The starting design is a nanobody modelled against an Amphi-Trp domain-containing protein from Burkholderiales. Its CDR3 pairs with a strand near the target's N-terminus, while its CDR2 rests against the target's helices.

Target sequence: MSGEEDFFAPPAFKPEQALLTLKRHLRDLRALQNRGDSFLLQGQVVLEFSLADGCLQARLAKRPAQRPEWDLKLCKNSADVRSLQDEIKRRLARWTDESQ

Starting nanobody: QVQLQESGGGLVQPGGSLRLSCAASGFTFSDSALSWVRQAPGEGREWVSYIDYDEFGIYYADSVKGRFTIARDNVKNTLYLLMDSLKSDDTAVYYCARSRGDESYDGVRIRIDVWGQGTQVTVSS

In silico complex, binder last:
């Protein structure tokens, strides 16, 4: 019997744990090298993360460069982190598409 | 057919540990959220923990927070509940459940559409 068993879990976004989970997923992406709370593509920092005020904050390079322009993202919940991960994967795919 | 089969229950002393497993079949495990729910004798069902398919949403009831750990293995289609520092109040039948979580600012509403058969955990001095 389904539909009668609804439960509610109160807000529990923990940006520290979310960052650890995100970093684990990003380490599975072969092109990225993890250095602390930063990730590098071919020696250039393309992602930087920080924690503040109950949020996960991220800088994403618009494109790989020694001094890139940055896009800023703020994550206040799990859905934001999923969107951030999806955007990171989209950028990584563009950055590594060489002969197409 | 969708099936969830729990194992790993048993008798343990207070302060002990157990690891519950739940083998899943008949659906795409890696696309589903999962929960543990328990029911003590003569009591209603108490939700224990929830894990989303990508592990960004992991939630615990206050009664088990810090003592229990939910985990999943999408290769083996298996859900786990690692229970540490067990107390007599943890005595219950533990059910694995296929879930859906609707996240909002106020938390997550967890709906269950498939239940396992349950495994008995007894914590007794």
């Amino acid at each position: 019997m389904s539909g009668e068993e609804d439960f509610f879990a109160p807000p529990a976004f923990k940006p520290e744990q979310a960052l650890l989970t995100l970093k684990r997923h990003l380490r599975d992406l072969r092109a990225l090298q993890n250095r602390g709370d930063s990730f590098l593509l071919q020696g250039q920092v393309v992602l930087e993360f920080s924690l503040a005020d109950g949020c996960l904050q991220a800088r994403l390079a618009k494109r790989p460069a020694q001094r890139p322009e940055w896009d800023l993202k703020l994550c206040k919940n799990s859905a934001d982190v999923r969107s951030l991960q999806d955007e990171i994967k989209r950028r990584l795919a563009r950055w590594t598409d060489e002969s197409q | 057919q969708v099936q969830l089969q729990e194992s790993g229950g048993g008798l343990v002393q207070p302060g002990g540990s157990l690891r519950l497993s739940c083998a899943a079949s008949g659906f795409t495990f890696s696309d589903s959220a999962l929960s543990w729910v328990r029911q003590a004798p003569g009591e209603g069902r108490e939700w224990v923990s929830y894990i989303d398919y990508d592990e960004f949403g992991i939630y615990y009831a206050d009664s088990v927070k810090g003592r229990f750990t939910i985990a999943r293995d999408n290769v083996k289609n298996t859900l786990y509940l690692l229970m540490d520092s067990l107390k007599s109040d943890d005595t219950a039948v533990y059910y694995c459940a296929r879930s859906r979580g609707d996240e909002s600012y106020d938390g997550v509403r967890i709906r269950i559409d498939v239940w396992g058969q349950g495994t008995q955990v007894t914590v007794s001095s």

Residues are numbered sequentially along each chain, not by an antibody scheme, and every edit is to the nanobody. Nothing here has been tested at the bench: both the structures and the effects on binding are computed.

Problem: I112 in CDR3 pairs backbones with target E5 and lies against target F7. Would the I112→V mutant outcompete the starting design?

Solution: Plausibly not; they are predicted to be evenly matched. Valine keeps both contacts, and nanobody W115 now also meets target F7. A smaller branched side chain seems sufficient, but the starting design remains the running best.

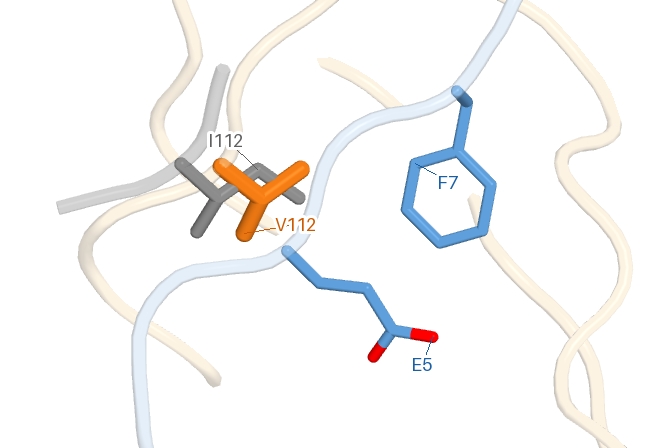
I112→V beside target E5 and F7, with the old side chain gray, the new one orange and target residues blue. In every panel, a dashed line is a polar contact in that particular model; the text counts only contacts that most of the models share.

Problem: V108 in CDR3 rests on target A9 and pairs with its backbone. Would V108→A be a gain or a loss for binding?

Solution: A predicted loss. The mutant cannot be placed reliably on the target. Valine favors strands and offers more nonpolar surface than alanine, so it probably helps hold the pairing together.

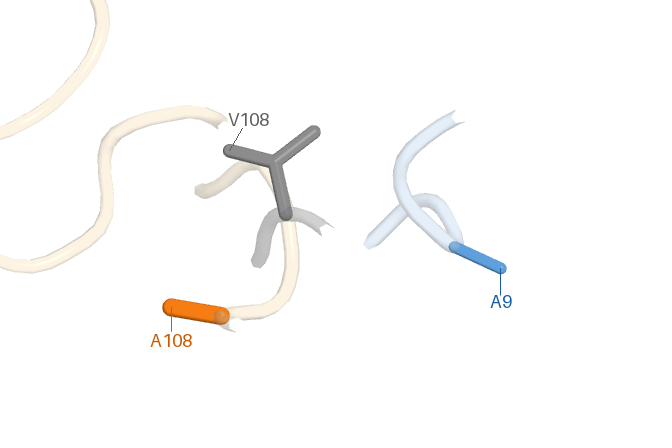
V108→A beside target A9.

Problem: D54 in CDR2 lies against target R82, forms a salt bridge with it and makes a backbone hydrogen bond to target H25. G107 in CDR3 skims target F8 through P11. Does D54→E with G107→D improve binding?

Solution: No, a regression is predicted, with no dependable binding position. The longer glutamate may fit poorly against the arginine, or aspartate may strain CDR3; the two effects cannot be separated.

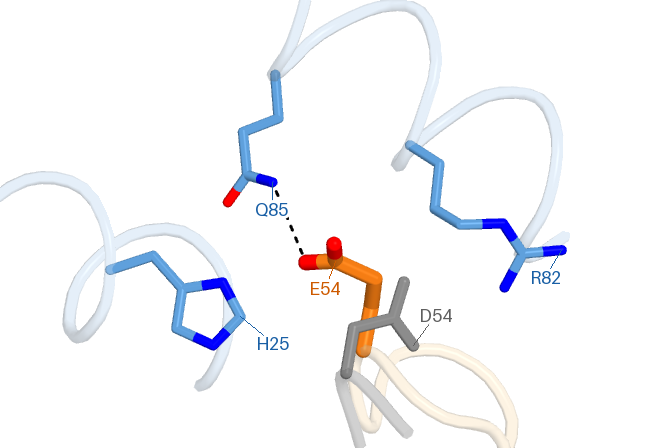
D54→E near target H25, R82 and Q85.

Problem: In CDR2, Y53 grazes target R82. F56 nestles among target T21, L22, H25, V81, R82 and Q85, with a backbone hydrogen bond to target S78. Would a mutant with Y53→I and F56→I outcompete the running best?

Solution: No, it is predicted to lose by a wide margin. Its placement is uncertain. Isoleucine plausibly cannot fill the space between the helices as a ring does, though the edit at 53 may contribute.

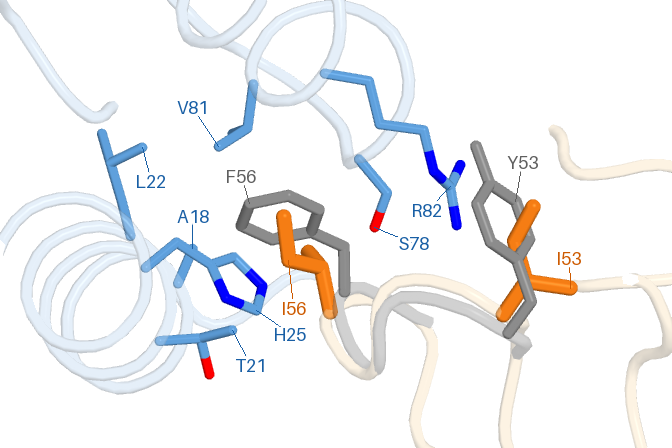
F56→I and Y53→I, laid onto the earlier design's pose, near target T21, L22, H25, V81 and R82.

Problem: G107 makes only glancing contact with target F8 through P11. Would G107→E be a gain or a loss?

Solution: Neither one, by prediction. The glutamate and nanobody R109 both settle against target F8, but D54 loses its hydrogen bond to target H25 and V108 its packing on target A9. These changes may cancel.

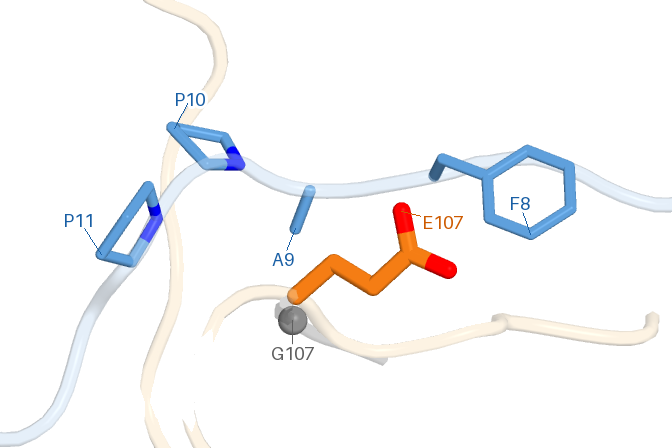
G107→E beside target F8, A9, P10 and P11.

Problem: E103 in CDR3 forms a salt bridge with target R82. Does E103→F represent an improvement?

Solution: No, a large predicted regression. No convincing complex emerges. Beyond removing a charge pair, the edit puts a bulky nonpolar ring into a charged cluster, which may be the greater harm.

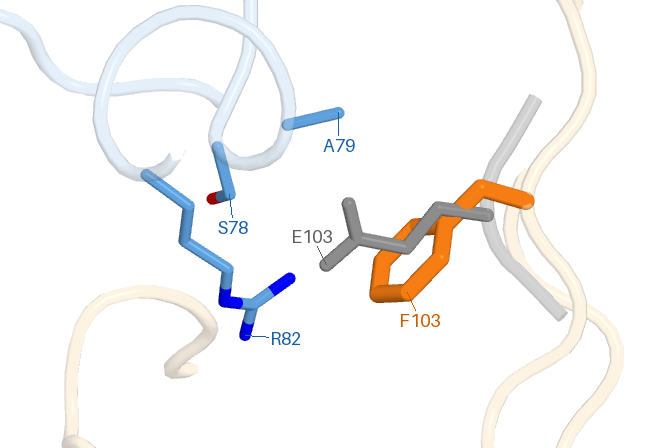
E103→F near target S78, A79 and R82.

Problem: D106 in CDR3 brushes target F8 through P11. Would the D106→I mutant outcompete the running best?

Solution: Plausibly not; their computed binding is about equal. Isoleucine leans on target F8, but this added contact seems too peripheral to matter.

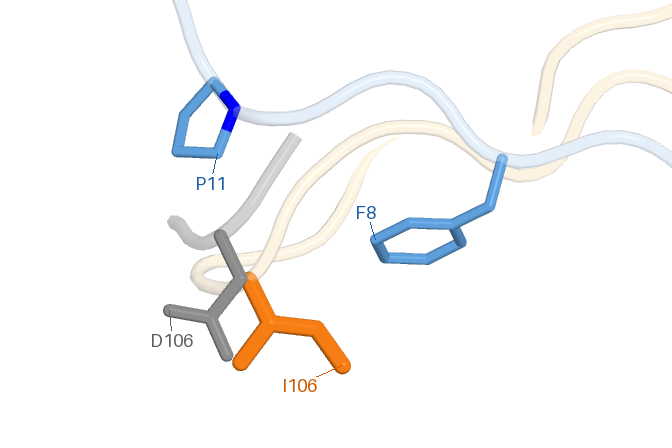
D106→I near target F8 and P11.

Problem: R111 in CDR3 forms a salt bridge with target D6. Would R111→S be a gain or a loss?

Solution: Neither is predicted. Serine gives up the bridge and only grazes target E5, against which nanobody W115 no longer packs. The bridge may be worth little because water competes for both charges.

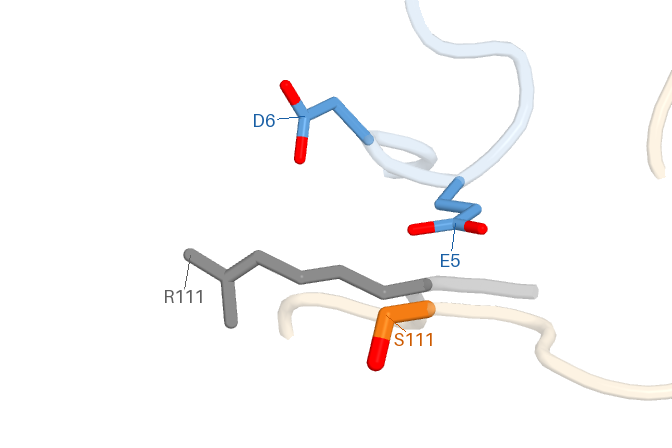
R111→S beside target E5 and D6.

Problem: F56 sits between the target's helices, G107 skims target F8 through P11, and I112 contacts target E5 and F7. Do F56→Y, G107→I and I112→V together improve binding?

Solution: Yes, an improvement is predicted, and this becomes the running best. Y56 keeps the old contacts and adds a hydrogen bond to target Q85, I107 lies against target F8, and V112 behaves as isoleucine did. Nanobody R45, V108 and R109 gain packing on target F7, P11 and F8 respectively, while Y59 eases off target A9 and E103 loses its bridge to target R82. Since I112→V alone is neutral, the new hydroxyl or the packing at 107 probably helps, but neither is isolated.

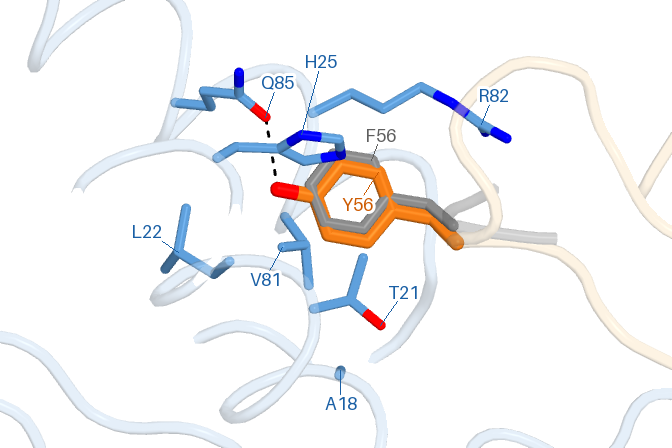
F56→Y among target T21, L22, H25, V81, R82 and Q85.

Problem: D54 holds target R82 through packing and a salt bridge, and its backbone bonds to target H25. Would the D54→S mutant outcompete the running best?

Solution: No, it is expected to lose heavily. Where it would sit is unclear. Serine cannot balance the arginine's charge; together with the earlier glutamate mutant, this suggests that charge matters here, and perhaps length too.

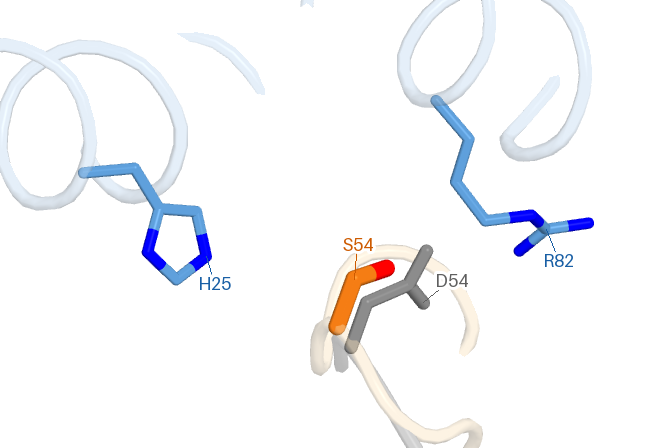
D54→S beside target H25 and R82.

Problem: Y105 in CDR3 only just reaches target P11. Would Y105→P be a gain or a loss?

Solution: A predicted gain, and the edit is carried forward. Proline touches target P11 just as lightly, so the contacts offer no explanation. It may stiffen the loop in a suitable shape.

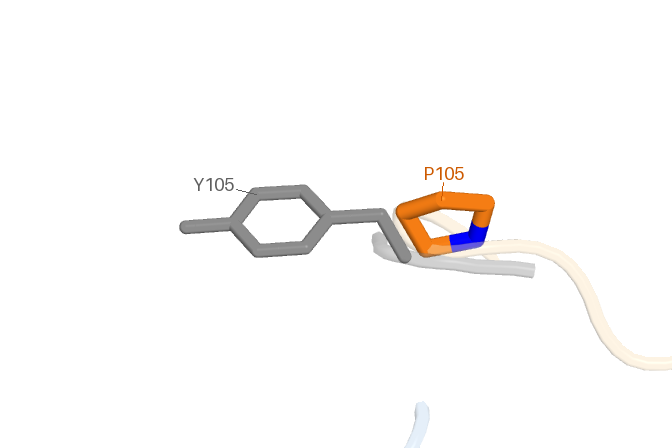
Y105→P, with no target residue close enough to be drawn.

Problem: Y59 in CDR2 brushes target A9 through A12. V108 pairs with target A9 and rests on it and P11, while R109 forms a salt bridge with target D6 and lies against target F8. Do Y59→W, V108→W and R109→N improve binding?

Solution: No, the predicted regression is large. The complex cannot be modelled with confidence. The tryptophans may crowd the strand, and asparagine cannot keep the salt bridge, but no single edit can be blamed.

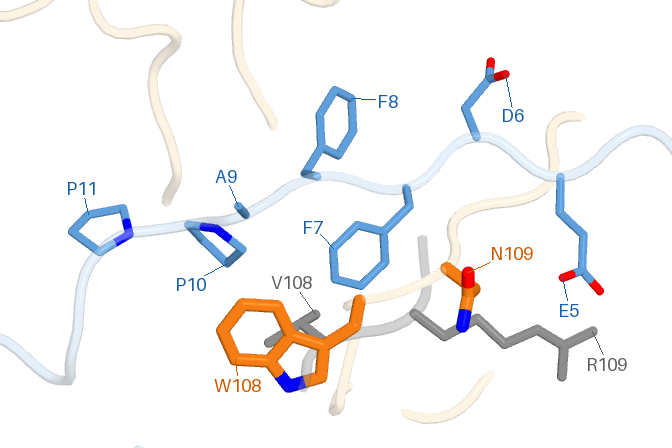
V108→W and R109→N along target E5 through P11.

Problem: Y56 sits between the helices and bonds to target S78 and Q85, I107 rests on target F8, and V112 contacts target E5 and F7. Would a mutant with Y56→F, I107→G and V112→I outcompete the running best?

Solution: No, it is predicted to lose. F56 stays packed but lacks both hydrogen bonds, glycine scarcely reaches target F8, and I112 keeps the same contacts. Added packing by D54 on target R82 and R111 on target D6 apparently does not compensate. This reversal supports the earlier trio as a group.

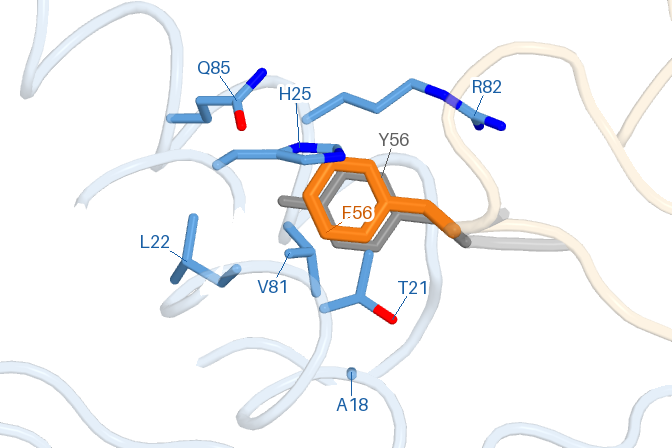
Y56→F among target T21, L22, H25, V81, R82 and Q85.

Problem: D52 in CDR2 forms a salt bridge with target R82. Would D52→S be a gain or a loss?

Solution: A computed gain, giving a new running best. Serine hydrogen-bonds to target R82, D54 packs against that arginine, and E103 regains its bridge to it. Nanobody R45 and W115 lose contact with target M1. Removing one acid may ease repulsion and let the others engage the arginine better.

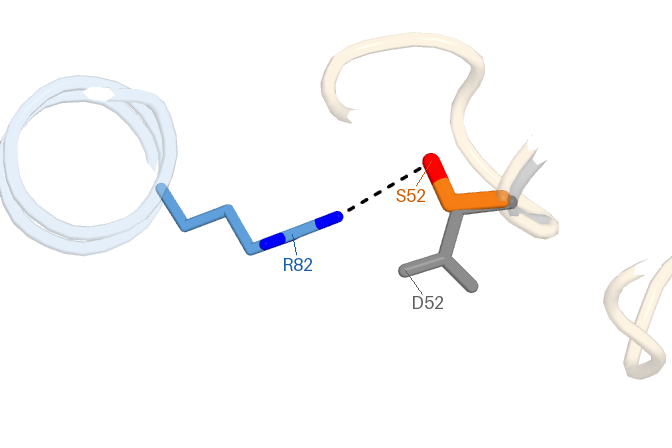
D52→S beside target R82.

Problem: S104 in CDR3 lightly touches target P11. Does S104→G represent an improvement?

Solution: No; predicted binding is neither better nor worse. Glycine keeps the faint contact, and framework residues R45, Y95 and W115 meet target M1. Target E4 loses both a salt bridge with nanobody R100 and a close like charge in nanobody D113, changes that may offset each other.

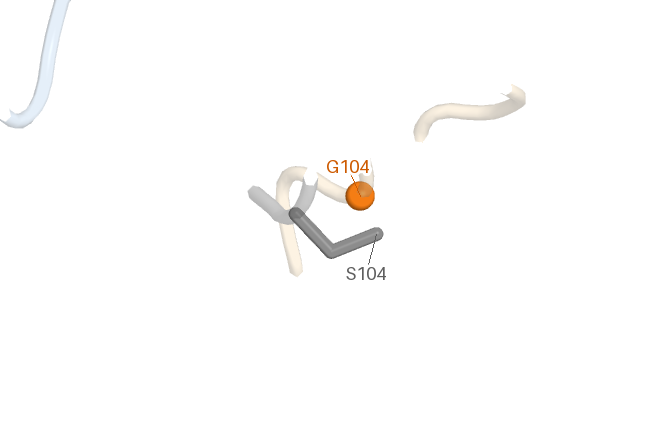
S104→G, with no target residue near enough to be shown.

Problem: D106 grazes target P11, and R111 now forms salt bridges with target E4 and D6. Would a mutant with D106→I and R111→K outcompete the running best?

Solution: Plausibly not; they look evenly matched in prediction. I106 hardly reaches target P11, K111 only brushes target E5 and D6, and nanobody R100 and D113 lose contact with target E4. As before, both positions seem tolerant.

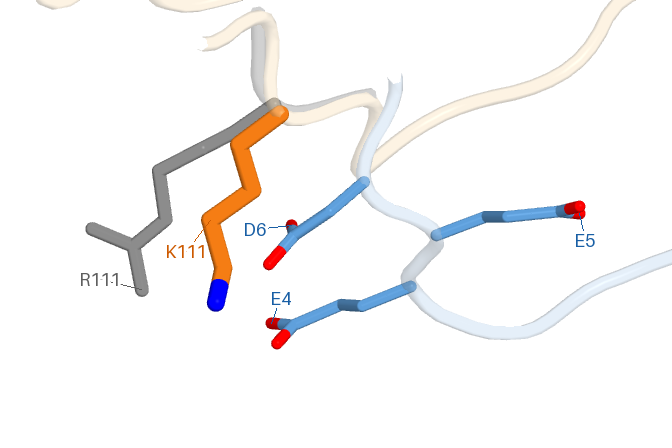
R111→K near target E4, E5 and D6.

Problem: A33 in CDR1 has no lasting contact with the target, and Y53 only skims target R82. Would A33→G with Y53→N be a gain or a loss?

Solution: A predicted gain, and both edits are kept. Neither new residue holds the target, so direct contacts do not explain it. Elsewhere, R45 and Y95 meet target M1, R111 packs against target D6, and R100 and D113 leave target E4. Smaller side chains may let the loops settle better, though either edit could be responsible.

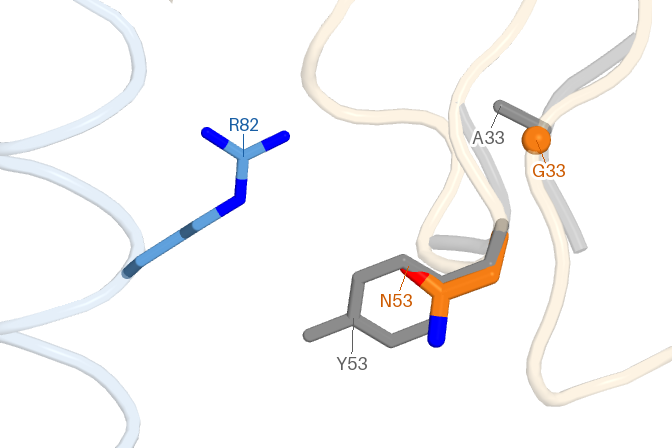
Y53→N and A33→G, shown with target R82.

That mutant is the best overall, and it is predicted to bind far better than the starting design, in a confidently modelled complex. It carries A33→G, D52→S, Y53→N, F56→Y, Y105→P, G107→I and I112→V.

Final nanobody: QVQLQESGGGLVQPGGSLRLSCAASGFTFSDSGLSWVRQAPGEGREWVSYISNDEYGIYYADSVKGRFTIARDNVKNTLYLLMDSLKSDDTAVYYCARSRGDESPDIVRIRVDVWGQGTQVTVSS

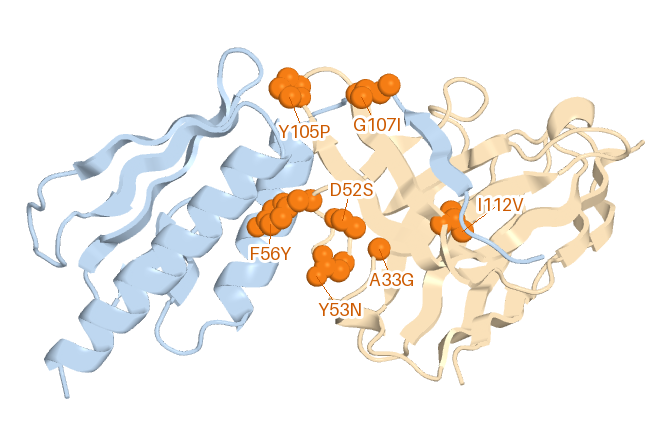
The whole final complex, with the target pale blue, the nanobody pale orange and side chains that differ from the start as orange spheres.

The predictions favor a binder that holds both the target's strand and its helices. Along the strand, nanobody positions 108, 110 and 112 pair backbones with target A9, F7 and E5 and carry branched nonpolar side chains: valine at 108, isoleucine at 110, and either at 112. Framework V37, R45, W47 and W115 gather around target F7, while isoleucine at 107 and arginine at 109 cover target F8.

At the helices, the predictions favor an aromatic ring at nanobody position 56, where tyrosine can also bond to target Q85. Target R82 is best met by aspartate at 54, glutamate at 103 and a neutral serine at 52. Away from the main contacts, proline at 105 is favored, as is glycine at 33 together with asparagine at 53, while 104, 106 and 111 tolerate the changes tried.

The predictions argue against serine at 54, phenylalanine at 103 and alanine at 108. On the less certain evidence of combined edits, they also discourage lengthening the acid at 54, removing the ring at 56 and crowding the strand with tryptophans.